Mutational analysis of a nanobody designed against a putative Thermus thermophilus nucleotidyltransferase

The target is a putative nucleotidyltransferase from Thermus thermophilus, possibly a single domain of the protein.

Target sequence: MATSLDRDKEAVLRALRPYLEGTGTRLFLFGSFARGEGRQASDLDLALLSPVPLKDLMPLLREALEEAPVVRRVDLVDLAEAEPAFRERVLSEGVLWAEF

Starting nanobody, numbered sequentially along the chain: EVQLQASGGGLVQAGGSLRLSCAASRSISDMIQLGWYRQAPGKQRELVASIFGGRIILYPDSVKGRFAISRDNAENTVYLQMNSLKPEDTAVYYCNTVDPGKERFWGQGTQVTVSS

Predicted structure:
Amino acid sequence: MATSLDRDKEAVLRALRPYLEGTGTRLFLFGSFARGEGRQASDLDLALLSPVPLKDLMPLLREALEEAPVVRRVDLVDLAEAEPAFRERVLSEGVLWAEF
Amino acid sequence: EVQLQASGGGLVQAGGSLRLSCAASRSISDMIQLGWYRQAPGKQRELVASIFGGRIILYPDSVKGRFAISRDNAENTVYLQMNSLKPEDTAVYYCNTVDPGKERFWGQGTQVTVSS
């Protein structure tokens, strides 16, 4: 039986895979859902860590997520451009959702 | 449905160059993504070069500066120029596309072997 979060995960992966397949990019859930504190109204906080520079691709990825059938507001962060302390925290505390 | 035919592989000495071609069975001008991937024995297939929307080009660090992807819309062909080849570049190289319906299609591979 799939939860609302599980349906959101599937929708996110479907939206991102056309752009990220084979790049070695990892997708993490972080924030309230990663801490087990998520609620129906909580934002979906997502982060990418990629061995391929994603800076120029990020607008297309965000657009794809906006068009995806996800009811929650989705935030997408590029960890390569994030502050080191934040990146380390996401890597240590985040939930790995996929590797592309 | 898109059919893709990759060609141009072969045996080359380290430091050498090769140019791969990928002929598509239909227009490539509207594809979301055009890409080259490679797979070495015992490894997962990995991205080598990608074009999105005709303008955004991605390379992994392992090939950046040595490989260049390009396209010729009139010929429905995607190219991969490979320079300064290393033995680590030895693999089967595949081209692929993502069409406007977001379906991915793969070509048959072409073997590239780089001797030391």

All structures and binding effects described here are inferred by computation, and none has been observed experimentally.

1. The first mutant carries Arg104→His in CDR3, where the arginine hydrogen-bonds to the backbone of target Pro18 and rests against Glu21. When this mutation enters the template (the best design so far, here the starting nanobody), predicted binding is greatly weakened. No reliable bound arrangement emerges, so new contacts cannot be assigned. Histidine is shorter and mostly uncharged, and probably cannot reproduce the arginine's hydrogen bond.

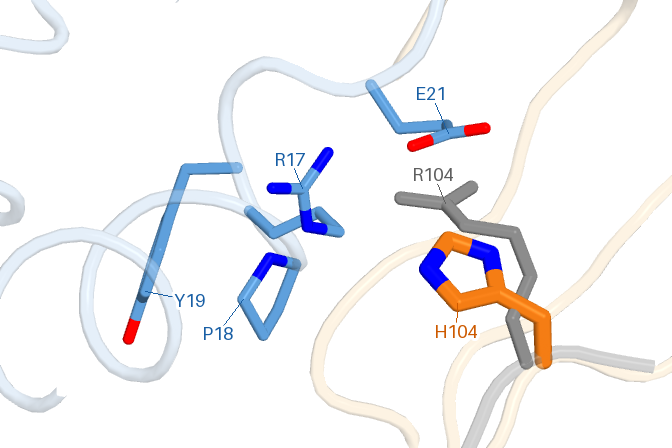
Arg104→His beside target Arg17, Pro18, Tyr19 and Glu21, with the old side chain gray, the new one orange and target residues blue. In every panel, a dashed line is a polar contact in that particular model; the text goes by what most predictions agree on, which may be fewer bonds.

2. Ile56→Val + Tyr59→Asp alters CDR2, where the isoleucine lies against target Asp56 and Leu60 and the tyrosine only grazes Val52 and Pro53. The predicted outcome, relative to the template, is essentially no change. The valine keeps the isoleucine's partners and adds target Leu57, while the aspartate stays peripheral. Both seem tolerated, although opposing effects could cancel.

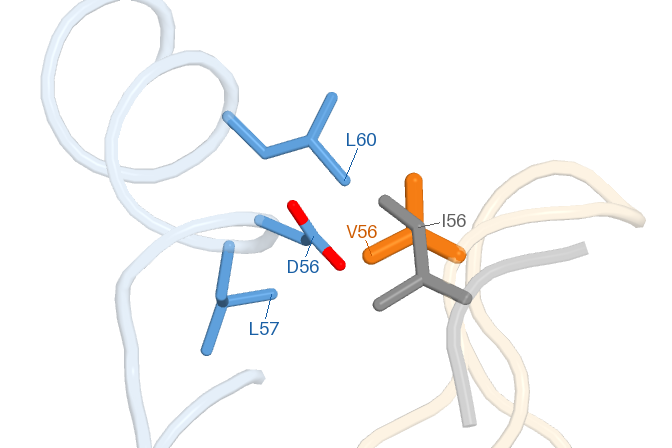
Ile56→Val with target Asp56, Leu57 and Leu60.

3. Gly53→Arg + Ile56→Val pairs a CDR2 glycine that has no lasting target contact with the isoleucine that meets target Asp56 and Leu60. Computed against the template, the result is positive for binding, and this mutant becomes the template. Arg53 hydrogen-bonds to target Tyr19 and lies along Leu60, and the valine again adds Leu57. The arginine's reach plausibly helps, but neither mutation is tested alone.

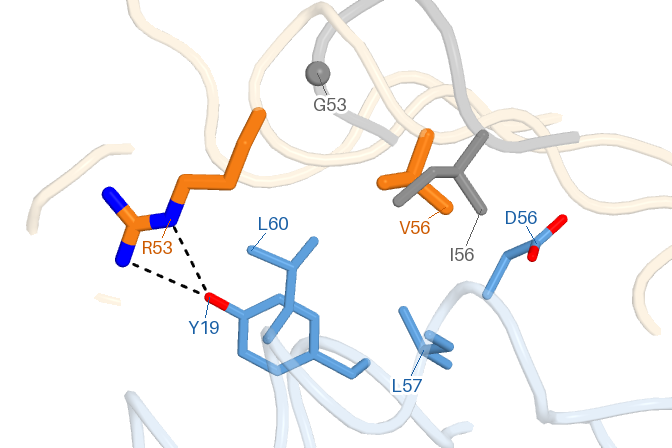
Gly53→Arg + Ile56→Val with target Tyr19, Asp56, Leu57 and Leu60.

4. In Arg55→Lys + Val56→Gly, the CDR2 arginine being replaced only brushes target Leu60 and Glu63, whereas the valine sits against Asp56, Leu57 and Leu60. With the binder thus modified, its predicted affinity falls sharply. Lys55 reaches target Leu60 and framework Tyr37 settles against Glu21, but the glycine makes no stable contact and binder Arg53 loses Tyr19 and Leu60. Removing the valine probably uncovers a hydrophobic patch and loosens the loop, though the lysine may contribute.

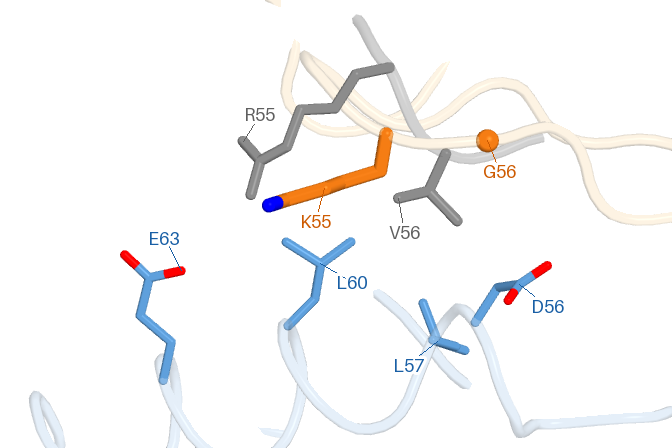
Arg55→Lys + Val56→Gly with target Asp56, Leu57, Leu60 and Glu63.

5. Arg55→Asp + Leu58→Ile replaces the same marginal arginine and a CDR2 leucine that touches target Val52. The calculation flags a likely affinity gain, and both mutations are carried forward. Asp55 makes no lasting contact, while Ile58 spans target Val52 and Leu57. Binder Arg53 exchanges Tyr19 and Leu60 for a salt bridge with target Glu63, and binder Phe52 gains Leu60. Closer hydrophobic fit and the new charge pair may both contribute.

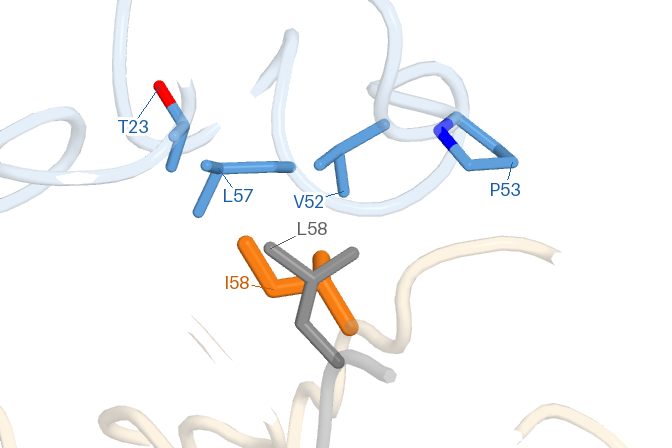
Leu58→Ile with target Thr23, Val52, Pro53 and Leu57.

6. Arg53→Leu + Ile58→Met replaces the arginine paired with target Glu63 and the isoleucine covering Val52 and Leu57. Introduced into the template, these mutations severely weaken modelled binding. Leu53 scarcely reaches target Leu60, and although Met58 keeps the isoleucine's partners, binder Val56 loses Leu57. The missing salt bridge is a plausible cause, perhaps compounded by methionine's flexibility.

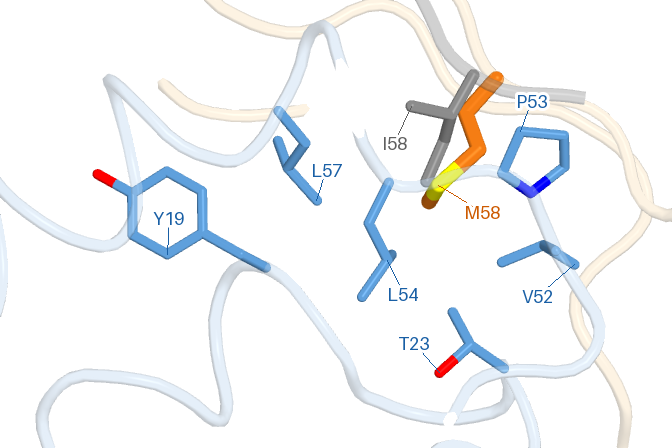
Ile58→Met with target Tyr19, Val52, Pro53 and Leu57.

7. Gly101→Ser concerns a CDR3 residue with no persistent target contact. Compared with the template, the predicted outcome is neutral, and the mutation is not retained. The serine likewise stays clear of the target, suggesting that there is room for a small side chain but little for it to engage.

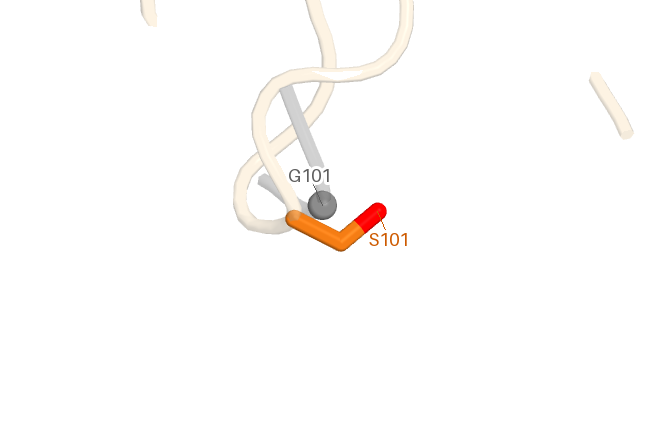
Gly101→Ser, with no target residue near enough to be drawn.

8. Phe52→Tyr + Ile58→Val changes the CDR2 ring that contacts target Tyr19, Leu57 and Leu60, along with the isoleucine on Val52 and Leu57. The computed effect on binding is about flat, and the template stands. Tyr52 keeps target Tyr19 and Leu57 and hydrogen-bonds to the Tyr19 backbone, but gives up Leu60, which binder Arg53 now touches. Val58 only skims target Val52 and Pro53. The added hydrogen bond may offset the looser packing.

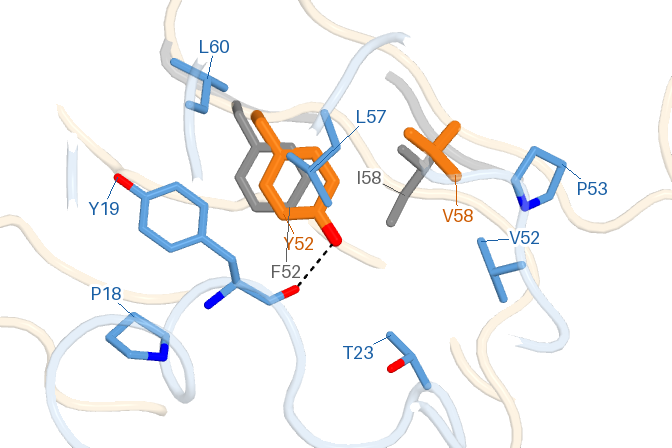
Phe52→Tyr + Ile58→Val with target Tyr19, Val52, Leu57 and Leu60.

9. Phe52→Leu alone replaces the ring lying against target Tyr19, Leu57 and Leu60. Through this mutation, the expected affinity falls. The leucine retains Tyr19 and Leu57, but binder Val56 and Ile58 both lose target Leu57, and a renewed hydrogen bond from binder Arg53 to Tyr19 does not compensate. A flat aromatic side chain probably fills this site better and helps to seat its neighbours.

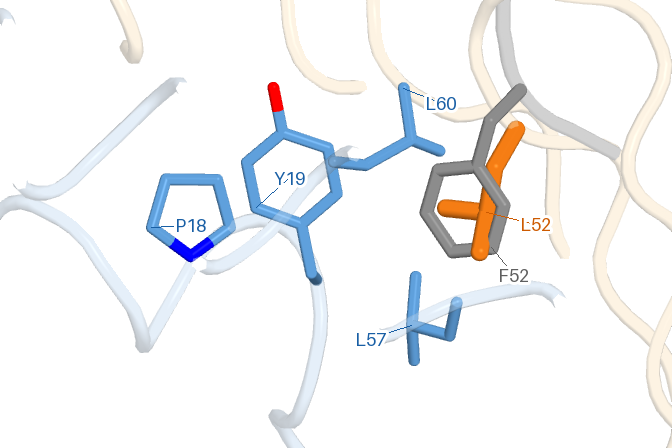
Phe52→Leu with target Pro18, Tyr19, Leu57 and Leu60.

10. Tyr59→Glu acts at the edge of the interface, where the tyrosine lightly touches target Val52 and Pro53. The prediction points to an affinity gain, and the mutant becomes the template. The glutamate is just as peripheral, but binder Ile32 gains target Pro18, framework Leu47 moves from Thr23 to Val52, and Tyr37 stops packing against Glu21. Local contacts do not explain the gain. An indirect shift is possible, and charge alone is a doubtful explanation, since the mutant containing Asp59 was neutral.

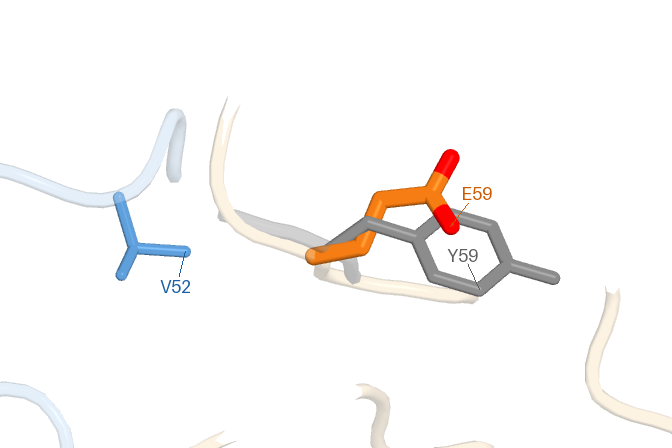
Tyr59→Glu beside target Val52.

11. Arg53→Asn + Val56→Ser replaces the binder's partner for target Glu63 and the valine on Asp56, Leu57 and Leu60. When both enter the template, predicted binding is much weaker. Asn53 hardly meets target Leu60, and Ser56 trades the valine's packing for a hydrogen bond to the backbone of target Asp56. Short polar side chains apparently cannot replace the charge pair and hydrophobic cover together.

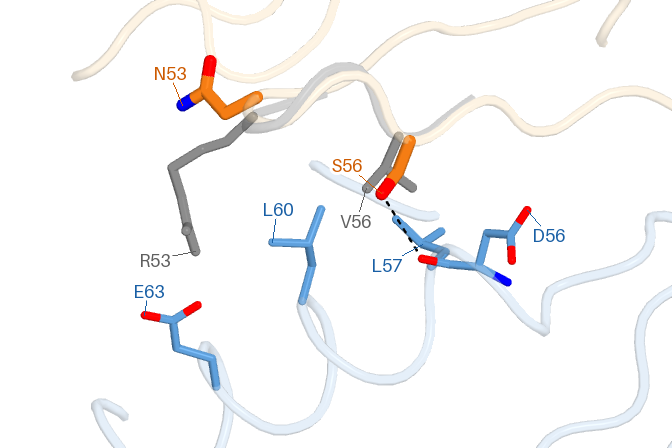
Arg53→Asn + Val56→Ser with target Asp56, Leu57, Leu60 and Glu63.

12. Phe52→Ile returns to the ring that meets target Tyr19, Leu57 and Leu60. Against the template, the modelled outcome is a large loss. The isoleucine holds Tyr19 and Leu57, but binder Val56 loses Leu57, and binder Ile32 and Val98 both lose target Pro18. Hydrophobicity alone seems insufficient, and branching close to the backbone may disturb the fit more than leucine does.

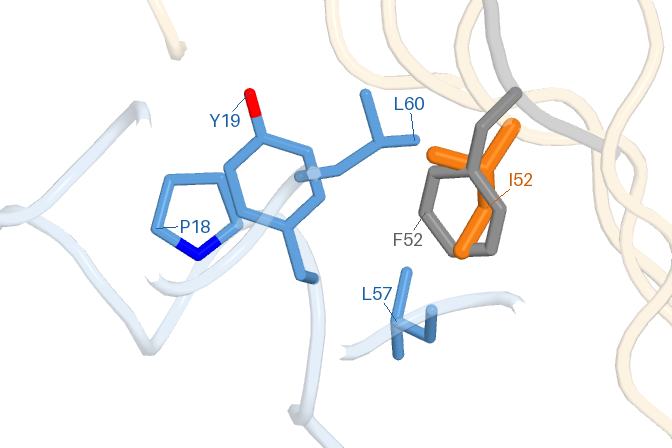
Phe52→Ile with target Pro18, Tyr19, Leu57 and Leu60.

13. Arg53→Asp + Lys102→Leu replaces the arginine bridged to target Glu63 and a CDR3 lysine that touches Pro18 near the similarly charged Arg14. The computed result is negative for binding. Leu102 removes that charge conflict and packs against target Arg14 and Pro18, whereas Asp53 loses the salt bridge and merely grazes Leu60. Placing an acid near target Glu63 may outweigh any benefit from the leucine, which is not tested separately.

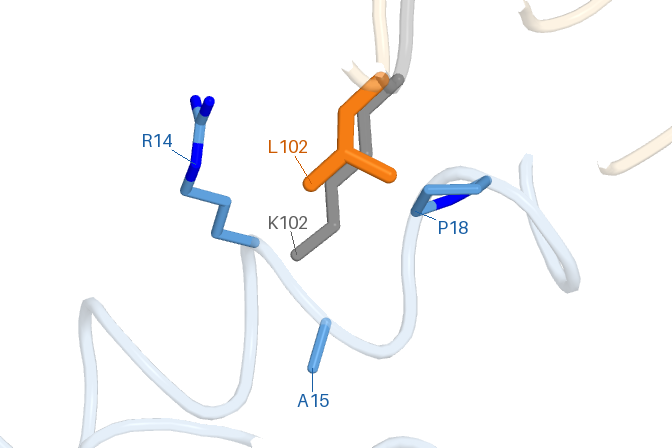
Lys102→Leu with target Arg14, Ala15 and Pro18.

14. Lys102→Arg + Arg104→Lys swaps two basic CDR3 residues, the first on target Pro18 near Arg14, the second bonded to the Pro18 backbone and resting against Glu21. With this exchange, predicted affinity declines. Arg102 packs against target Arg14 and Pro18 and hydrogen-bonds to the Arg14 backbone, though the like charges remain close. Lys104 loses the bond to Pro18 and barely reaches Glu21. Together with the histidine mutant, this suggests that position 104 needs arginine's geometry as well as its charge.

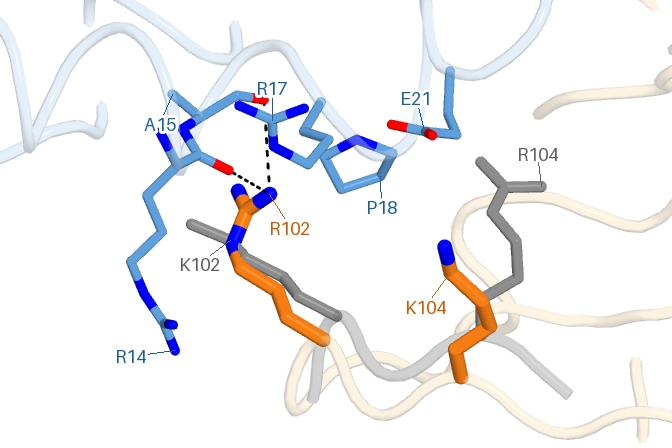
Lys102→Arg + Arg104→Lys with target Arg14, Pro18 and Glu21.

15. Val56→His + Ile58→Trp replaces the valine on target Asp56, Leu57 and Leu60 and the isoleucine on Val52 and Leu57. The calculation signals a major affinity loss. It yields no dependable model of the complex, so the new contacts are unknown. Two rings may be too bulky where compact side chains share target Leu57, although either could be responsible.

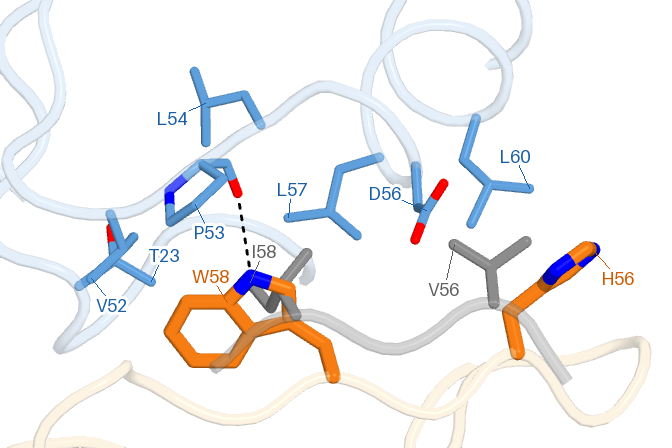
Val56→His + Ile58→Trp with target Val52, Asp56, Leu57 and Leu60.

16. Phe52→Pro + Gly101→Phe alters the ring on target Tyr19, Leu57 and Leu60 and a glycine that now just brushes Arg14. Once these are introduced, expected binding is strongly reduced. Pro52 keeps the ring's partners and Phe101 finds no stable contact, while binder Ile32, Leu47 and Val56 lose target Tyr19, Val52 and Leu57, respectively. Proline may distort the binder's backbone, and replacing the glycine with a bulky residue may strain CDR3.

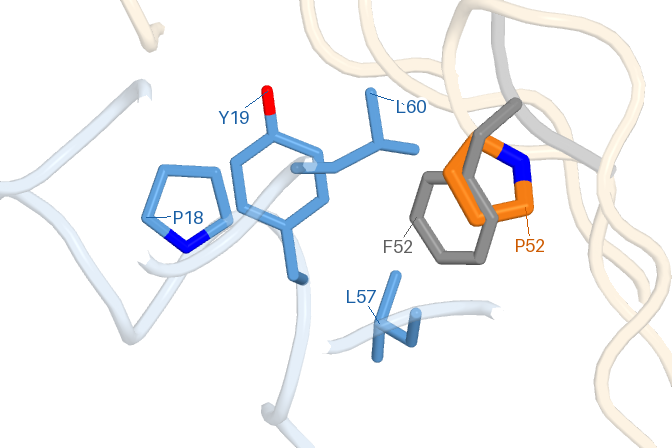
Phe52→Pro with target Pro18, Tyr19, Leu57 and Leu60.

17. Ile58→Phe + Val98→Arg replaces the isoleucine on target Val52 and Leu57 and a CDR3 valine that touches Pro18. Relative to the template, the predicted outcome is a heavy loss. The complex cannot be modelled with confidence. Crowding at binder position 58 would agree with the tryptophan mutant, but a long, charged side chain beside target Pro18 could be equally disruptive.

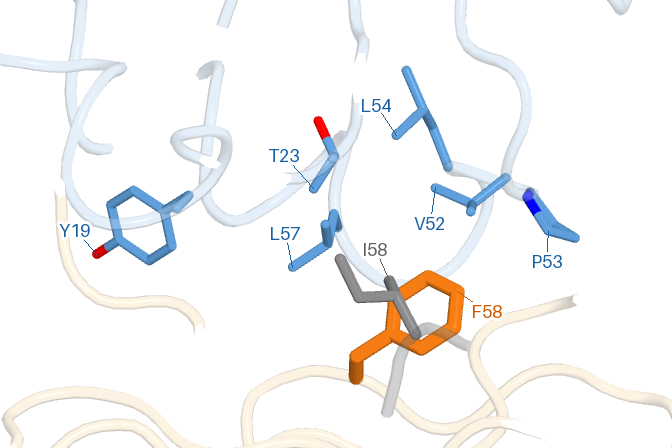
Ile58→Phe with target Tyr19, Val52, Pro53 and Leu57.

18. Ile32→Leu + Phe52→Ile changes the CDR1 isoleucine on target Pro18 and Tyr19 and the phenylalanine on Tyr19, Leu57 and Leu60. Computed binding is far poorer than the template's. Leu32 only skirts target Tyr19, and binder Leu47 loses Val52. Ile52 here retains all the ring's partners, suggesting that shape matters beyond which residues are touched. Since Phe52→Ile is very unfavorable alone, the cost of Leu32 remains uncertain.

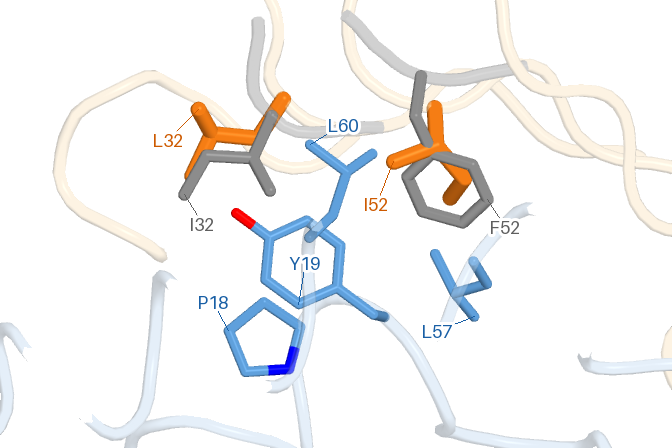
Ile32→Leu + Phe52→Ile with target Pro18, Tyr19, Leu57 and Leu60.

The best design overall is mutant 10, which carries Gly53→Arg + Arg55→Asp + Ile56→Val + Leu58→Ile + Tyr59→Glu. Its interface is modelled with confidence, and it is predicted to bind far better than the starting nanobody.

Final sequence: EVQLQASGGGLVQAGGSLRLSCAASRSISDMIQLGWYRQAPGKQRELVASIFRGDVIIEPDSVKGRFAISRDNAENTVYLQMNSLKPEDTAVYYCNTVDPGKERFWGQGTQVTVSS

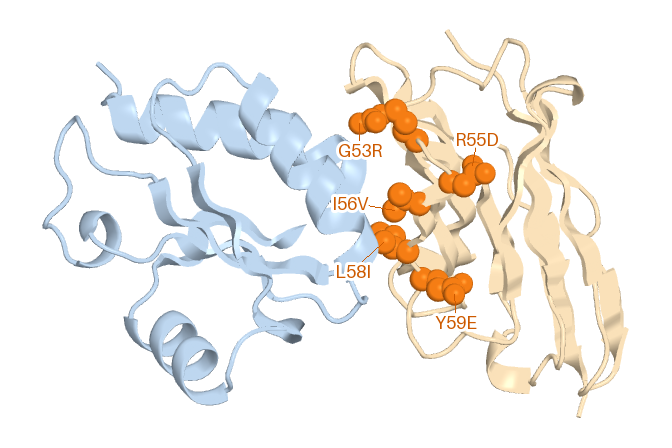
The final complex, with the target pale blue, the binder pale orange and side chains that differ from the start shown as orange spheres.

On the hydrophobic surface formed by target Tyr19, Val52, Leu57 and Leu60, the predictions favor an aromatic residue at binder position 52, supported by compact, branched side chains such as Val56 and Ile58. At its edge, they favor arginine at binder position 53, within reach of target Glu63. Around target Pro18 and Glu21, they favor keeping binder Arg104 and its hydrogen bond to the target backbone. Binder Ile32, Val98 and Lys102 also cover Pro18, framework Tyr37 bonds to the Glu21 backbone and Leu47 meets target Val52, but none of these is varied alone. Glutamate is favored at binder position 59 and aspartate is accommodated at 55, although neither engages the target closely.

The predictions argue against non-aromatic residues at binder position 52 and against replacing Arg104. Less certainly, because the evidence comes from paired mutations, they also disfavor shorter neutral or acidic residues at 53, glycine or serine at 56, and bulky rings at 56 or 58.